A nanobody against an Actinomycetota acyl-CoA thioesterase

We begin on the surface that the nanobody covers: a short helical stretch, the loop that follows it, and a second loop from further along the chain. They belong to our target, an acyl-CoA thioesterase from an Actinomycetota bacterium.

Here is the target: MYVARVALRWSDMDALGHINNSEYLRYLEQARIEFLADAAAAGVRREAGLLVARHEVDYRKPMPYRREPVEIATWVDKIGTTSFTFGHEVIADEVVHARARTVIVCIDEQSRPTPVPTSLRKHLEGFTR

And here is the starting nanobody: QVQLQESGGGLVQAGGSLRLSCAASGRTSGIYSMAWFRQTPGKEREFVAAIYFLNGLTLYADSVKGRLTISRGNAKNTVSLQMNVLKPDDTAVYYCAALSRQRGSNIEYWGQGTQVTVSS

Here is the predicted structure of the unmutated complex.
């Protein structure tokens, strides 16, 4: 399981003082960027484009502003032929505030689906749950 | 197009009190929260306190809880920060900020800041 730490902003809050639901997608994006940067540092080559095809988010408990970063737990739920799915939990003080899945499609230079590259697939297999 | 004007800063001895005020003017109808941040030289701005107008919720940084109180002022879109039992560590430029909801986007507005200096 991969864990990223993401800082919140006061401007992320809605009028009730809780994180605006749309901001959760930005936190997930930060976590994915860090995951893939670490994959590149571990030797995974960038051989395909990556396109977000779908987000599913369950908002479990409203999250107020806090100064300390929240934790974004990330794992791989599924690896298909041309796609893979991240699972995520947004965690603060051991409380799960949101649970999500994100479907990523590997694409070629014409934005057509292409097989998950072998080096990426092997790396992703290390984070299956 | 929102302008924020802070007032009430100055020099005070440790243990003393100050009251900061901030008034928003211009296109204020979308403002739903106002806040205070502070900044010392060489550091990023840090959150101090916020108030949300719809439900009256207030939030405080741990370092100021119990000593500083944010409240709505008498005029619409006005907030104040009552600062008690001040410490030298509270020395900073204090910024008023406002969140406005406009056309589905959240927009931050910032004041110019007011200096608070706490002498030992």
């Amino acid at each position: 399981m991969y864990v990223a730490r993401v800082a919140l902003r006061w401007s992320d809050m809605d009028a009730l003082g809780h994180i605006n639901n749309s901001e959760y997608l930005r936190y997930l994006e930060q976590a994915r960027i860090e995951f893939l940067a670490d994959a590149a540092a571990a030797g995974v080559r960038r051989e395909a484009g990556l396109l977000v095809a779908r987000h599913e988010v369950d908002y479990r408990k409203p999250m107020p502003y806090r100064r300390e970063p929240v934790e974004i737990a990330t794992w791989v739920d599924k690896i298909g032929t041309t796609s893979f799915t991240f699972g995520h939990e947004v965690i603060a003080d051991e409380v799960v505030h949101a649970r999500a899945r994100t479907v990523i499609v590997c694409i070629d230079e014409q934005s057509r689906p292409t097989p998950v590259p072998t080096s990426l697939r092997k790396h992703l297999e290390g984070f299956t749950r | 197009q929102v302008q924020l004007q802070e007032s009430g800063g100055g020099l005070v001895q440790a243990g003393g009190s100050l009251r900061l005020s901030c008034a928003a003017s211009g296109r204020t109808s979308g403002i739903y929260s106002m806040a205070w941040f502070r900044q010392t030289p060489g550091k990023e701005r840090e959150f101090v306190a916020a108030i949300y107008f719809l439900n009256g919720l207030t939030l405080y940084a741990d370092s100021v809880k119990g000593r500083l109180t944010i409240s709505r002022g008498n005029a619409k879109n006005t907030v104040s920060l009552q600062m008690n039992v001040l410490k030298p560590d509270d020395t900073a430029v204090y910024y008023c900020a406002a969140l406005s909801r406009q056309r589905g986007s959240n927009i931050e507005y910032w004041g110019q800041g007011t200096q608070v200096t706490v002498s030992s």

Numbering runs sequentially along each chain, without an antibody scheme. The target's helix carries Trp10 and Ser11, its first loop includes Met13 through Gly17, and its second offers Tyr65. Every replacement is in the binder, and each mutant is compared with the parent sequence, the best design so far. All the structures and outcomes we discuss are computed, and none comes from an experiment.

1. We start with Tyr52→Trp in CDR2 and Leu99→Phe in CDR3. The tyrosine rests on target Met13 and Gly17, the leucine on target Trp10 and Ser11. This mutant shows a large loss of predicted affinity, so the parent stays. No reliable bound arrangement emerges, and this pair alone cannot tell us which replacement is responsible.

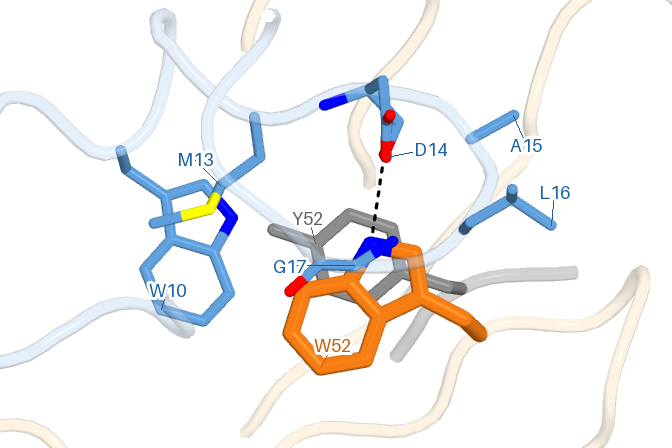
Tyr52→Trp is shown near target Trp10 and Met13 through Gly17, with the old side chain gray, the new one orange and target residues blue. Here and below, any dashes link polar atoms that lie close in one sampled model; the text counts only contacts that most of the models share.

2. Next come Tyr32→Leu, Tyr52→Arg and Leu99→Phe. Tyr32, in CDR1, hydrogen-bonds to the backbone of target Met13 and lies against Asp14 and Ala15; the other two make the contacts just described. With these replacements, predicted binding suffers badly, and we keep the parent. Again the nanobody cannot be placed with confidence. Both mutants share Phe99, which makes it a suspect.

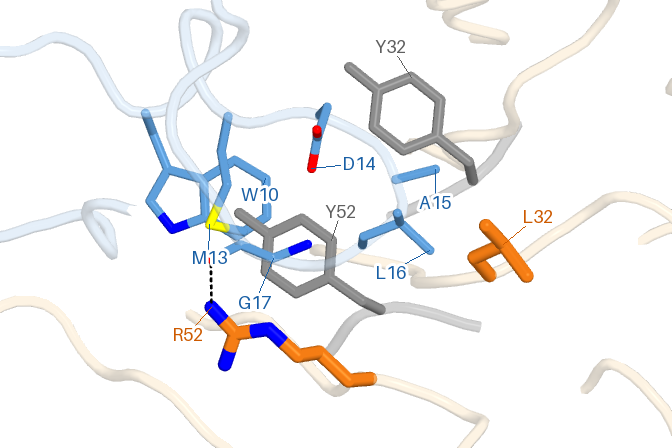
Tyr52→Arg and Tyr32→Leu appear with target Trp10 and Met13 through Gly17.

3. Now consider Tyr32→Met with Ala98→Pro. Tyr32 holds the target's first loop, while Ala98, in CDR3, only grazes target Trp10. The pair is expected to leave the nanobody binding less tightly, and is dropped. The binder shifts: Met32 meets target Val3 and Arg5, Pro98 has no lasting contact, and binder Ser33, Ala35 and Ala97 all lose target Trp10. Proline may distort the base of CDR3, though either replacement could drive the move.

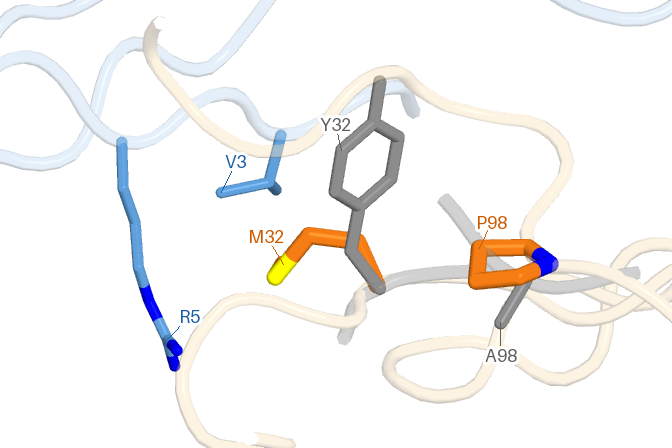
Tyr32→Met and Ala98→Pro appear with target Val3 and Arg5, the old binder laid onto the new pose.

4. Here Tyr52→Trp is made alone, replacing the ring that touches target Met13 and Gly17. The mutant gains predicted affinity and becomes the parent sequence. Trp52 keeps both contacts, adds target Trp10 and Ala15, and hydrogen-bonds to the backbone of Asp14. The larger indole presumably covers more of the loop while offering its NH to a carbonyl. This also points to Leu99→Phe as the trouble in the first mutant.

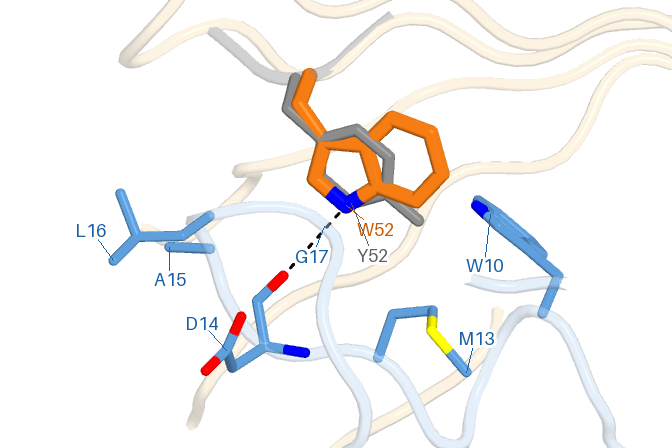
Tyr52→Trp is shown beside target Trp10 and Met13 through Gly17.

5. We turn to Tyr32→Ile and Leu57→Met. Tyr32 has its hydrogen bond to target Met13 and its contacts with Asp14 and Ala15; Leu57, in CDR2, just brushes target Leu16 and Gly17. Modelled binding improves, and both replacements are carried forward. Ile32 keeps the packing without the hydrogen bond, and Met57 settles against target Gly17. Binder Trp52 also reaches target Tyr65, and binder Asn106 bonds to the backbone of target Met13. The whole interface may seat better, but we cannot divide the credit.

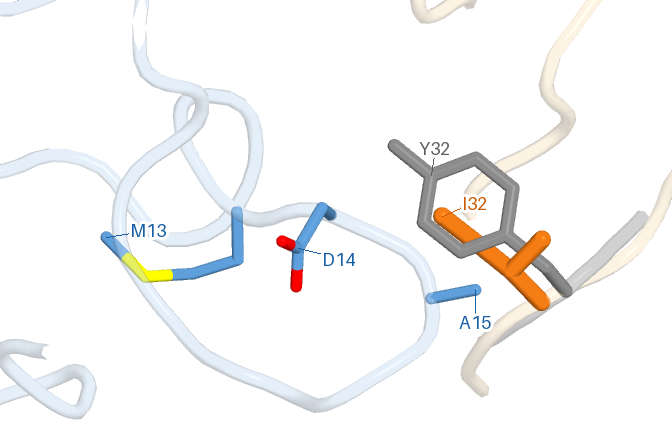
Tyr32→Ile is shown with target Met13, Asp14 and Ala15.

6. This mutant makes two CDR2 replacements, Trp52→Thr and Asn55→Phe. Trp52 spans the target's helix and both loops, and Asn55 touches target Leu16 and hydrogen-bonds to its backbone. The prediction is that the nanobody binds far less tightly, so the parent stands. Thr52 retains only target Met13, Phe55 hardly reaches Leu16, and binder Leu54 loses that leucine too. Lost packing and two lost hydrogen bonds probably add up.

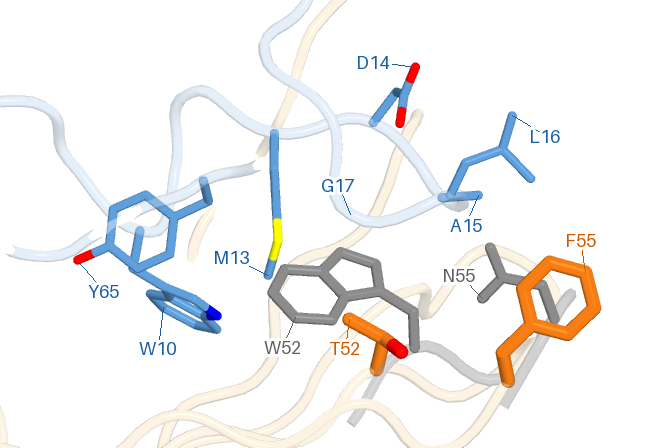
Trp52→Thr and Asn55→Phe appear with target Trp10, Met13 through Gly17, and Tyr65.

7. Take Leu54→Tyr in CDR2 with Asn106→Ile in CDR3. Leu54 leans on target Leu16, and Asn106 hydrogen-bonds to the backbone at target Ser11 and Met13. The result is a large loss of predicted affinity, and neither is kept. Tyr54 still meets target Leu16, but Ile106 merely skims Ser11. An isoleucine side chain cannot form those hydrogen bonds, a plausible cause, although the tyrosine may contribute.

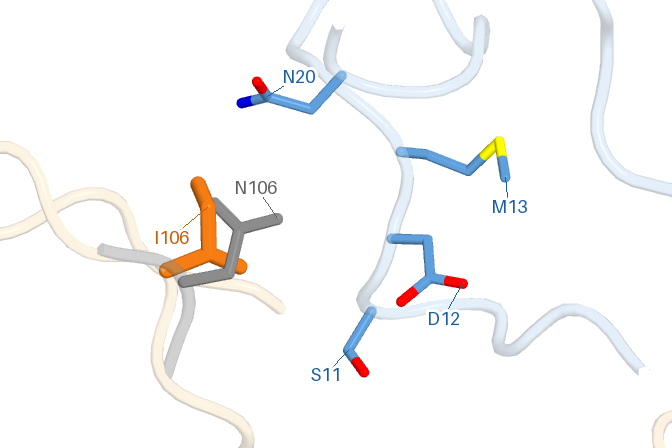
Asn106→Ile is shown with target Ser11, Asp12, Met13 and Asn20.

8. Leu59→Arg changes a CDR2 residue that lies against target Tyr65. Here predicted binding is essentially unaffected, and the parent keeps its leucine. Arg59 contacts target Pro64 and Tyr65 and hydrogen-bonds to the latter's backbone. The cost of ordering and partly desolvating a long, charged side chain may cancel what those contacts offer.

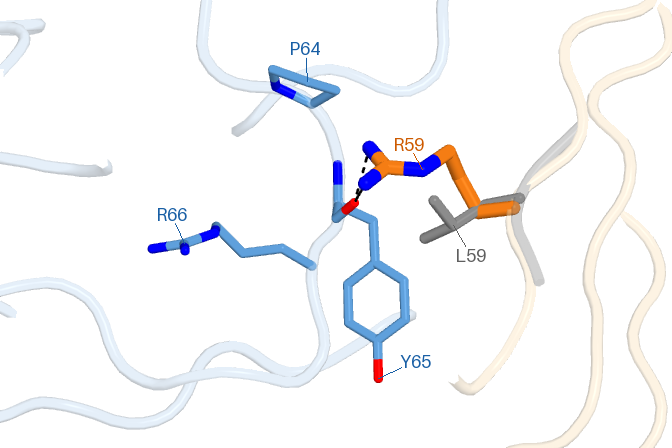
Leu59→Arg is shown with target Pro64, Tyr65 and Arg66.

9. Gly104→Asp puts a charge into CDR3, where the glycine makes no sustained contact with the target. In the model, the nanobody binds about as tightly as before, and the parent is unchanged. The aspartate finds no stable partner either, so it probably faces solvent.

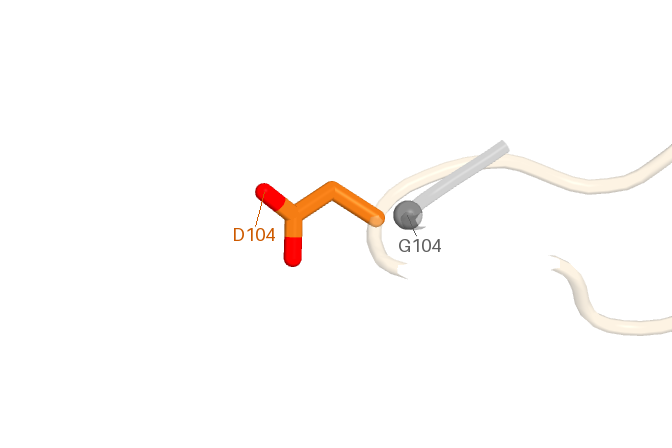
Gly104→Asp is shown with no target residue near enough to draw.

10. Trp52→Tyr restores the original ring, now alongside Ile32 and Met57. The tryptophan touches target Trp10, Met13, Ala15, Gly17 and Tyr65, and bonds to the Asp14 backbone. This mutant loses predicted affinity, so Trp52 stays. Tyrosine manages only target Met13 and Gly17, suggesting that the indole's reach and hydrogen bond matter in this background too.

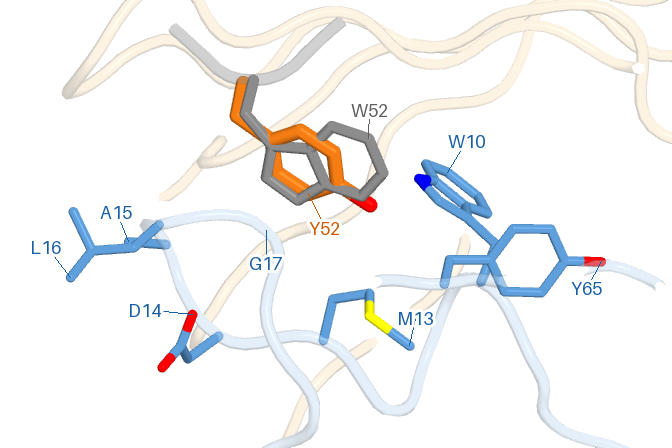
Trp52→Tyr appears with target Trp10, Met13 through Gly17, and Tyr65.

11. Now Trp52→Tyr is paired with Glu108→Gln. Trp52 has those same contacts, and Glu108, in CDR3, touches and hydrogen-bonds to target Ser11. Computed binding suffers severely, and we discard the pair. Tyr52 again covers less, and Gln108 touches target Ser11 without the hydrogen bond. Since the drop exceeds that for tyrosine alone, glutamine seems to add a cost, perhaps by leaving a polar group unpaired at the interface.

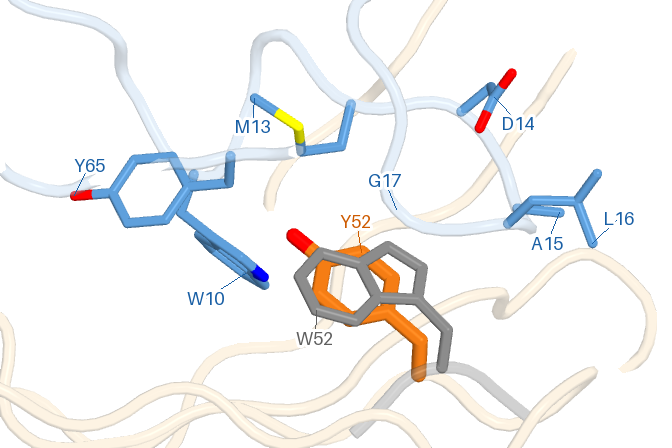
Trp52→Tyr is drawn in this mutant with target Trp10, Met13 through Gly17, and Tyr65.

12. Consider Ser33→Met in CDR1 and Arg101→Lys in CDR3. Ser33 sits against target Trp10 and hydrogen-bonds to it, while Arg101 scarcely reaches target Asn20. These replacements are expected to leave binding much weaker, and the parent remains. Lys101 is just as peripheral, and Met33 touches Trp10 without the hydrogen bond. That target tryptophan loses binder Ala35 and Trp52 and meets binder Glu108 and Trp110 instead; Trp52 also loses target Tyr65. Methionine's bulk likely displaces Trp10 from its pocket.

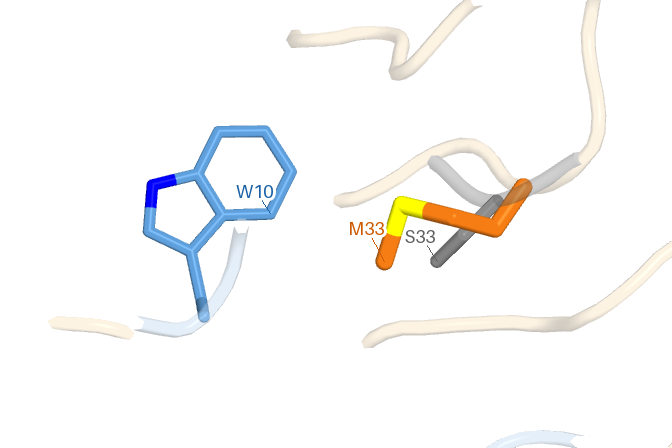
Ser33→Met is shown with target Trp10.

13. Ser33→Tyr, on its own, swaps the small hydroxyl partner of target Trp10 for an aromatic one. The mutant shows a steep loss of predicted affinity and is set aside. There is no dependable complex to inspect, but a reasonable inference is that the ring takes space the target's tryptophan needs.

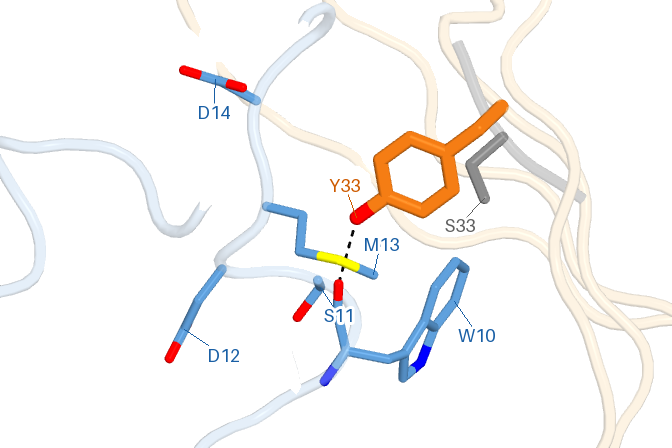
Ser33→Tyr is shown with target Trp10 through Asp14.

14. Here we have Ser33→Val, Ala97→Gly and Arg101→Thr. Ser33 and CDR3's Ala97 both adjoin target Trp10, and Arg101 grazes target Asn20. With this trio, predicted binding suffers greatly, and the parent is retained. No trustworthy placement is found, so contacts cannot explain it. Valine lacks the hydroxyl and glycine the methyl group, which could spoil the pocket, but no replacement is isolated.

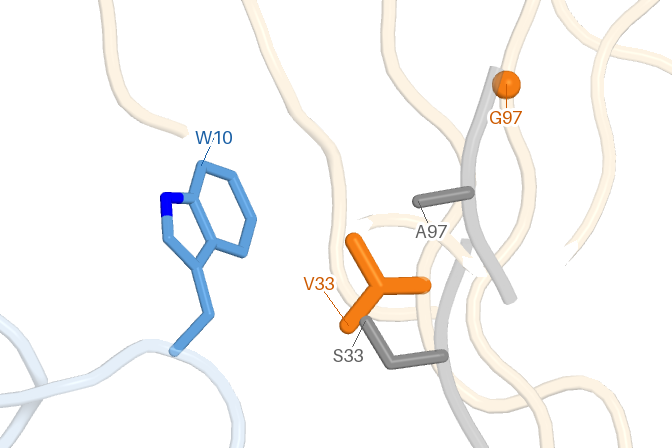
Ser33→Val and Ala97→Gly are shown with target Trp10.

15. This mutant combines Leu59→Arg, Gln102→Glu and Glu108→Val. Leu59 rests on target Tyr65, Gln102 in CDR3 has no regular partner, and Glu108 hydrogen-bonds to target Ser11. The nanobody is predicted to bind more tightly, and all three are kept. Arg59 lies along target Tyr65 and bonds to its backbone, Glu102 remains unengaged, and Val108 trades target Ser11 for Trp10. Arginine alone made little difference, so nonpolar contact from valine is an attractive explanation, though Glu102 or the combination could matter.

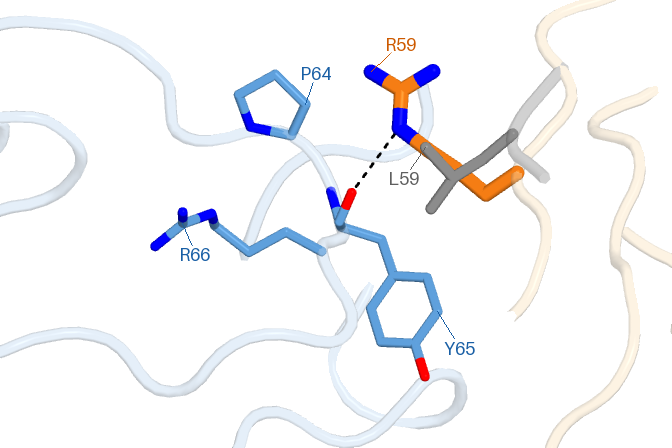
Leu59→Arg is drawn in this mutant with target Pro64, Tyr65 and Arg66.

That mutant is the best design overall: QVQLQESGGGLVQAGGSLRLSCAASGRTSGIISMAWFRQTPGKEREFVAAIWFLNGMTRYADSVKGRLTISRGNAKNTVSLQMNVLKPDDTAVYYCAALSRERGSNIVYWGQGTQVTVSS

It carries Tyr32→Ile, Tyr52→Trp, Leu57→Met, Leu59→Arg, Gln102→Glu and Glu108→Val. Its predicted binding is far better than the starting nanobody's, with moderate confidence in the modelled interface.

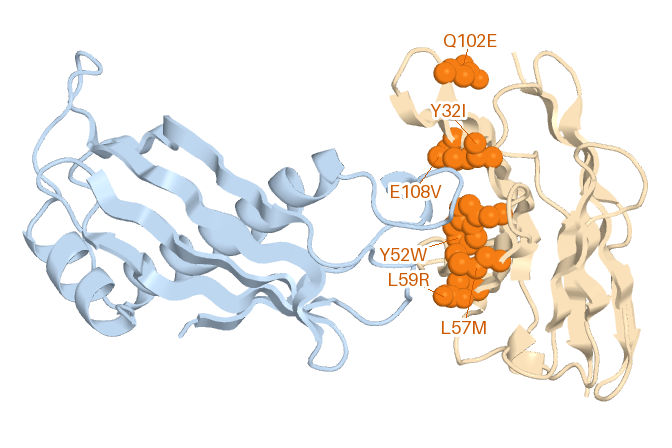
The whole final complex shows the target in pale blue, the binder in pale orange, and side chains that differ from the start as orange spheres.

So what does this target want? The predictions favor a snug pocket for its Trp10, lined by binder Ser33, Ala35, Phe37, Phe47, Ala97 and Leu99, with a small hydrogen-bonding side chain at position 33. They favor tryptophan at binder position 52, bridging the helix and both loops. They also appear to favor binder Asn55 and Asn106 as partners for the target's backbone. Nonpolar Ile32, Met57 and Val108, along with Arg59, suit the binder, although their gains come only in combinations.

The predictions argue against bulk at binder position 33, smaller residues at 52, phenylalanine at 99, and probably glutamine at 108. Proline at 98 and hydrophobic replacements for the two asparagines are suspect, though never tested alone. An extra hydrogen bond or a peripheral charge need not help by itself; what the predictions favor most consistently is enclosing the target's Trp10 while holding the loop beside it.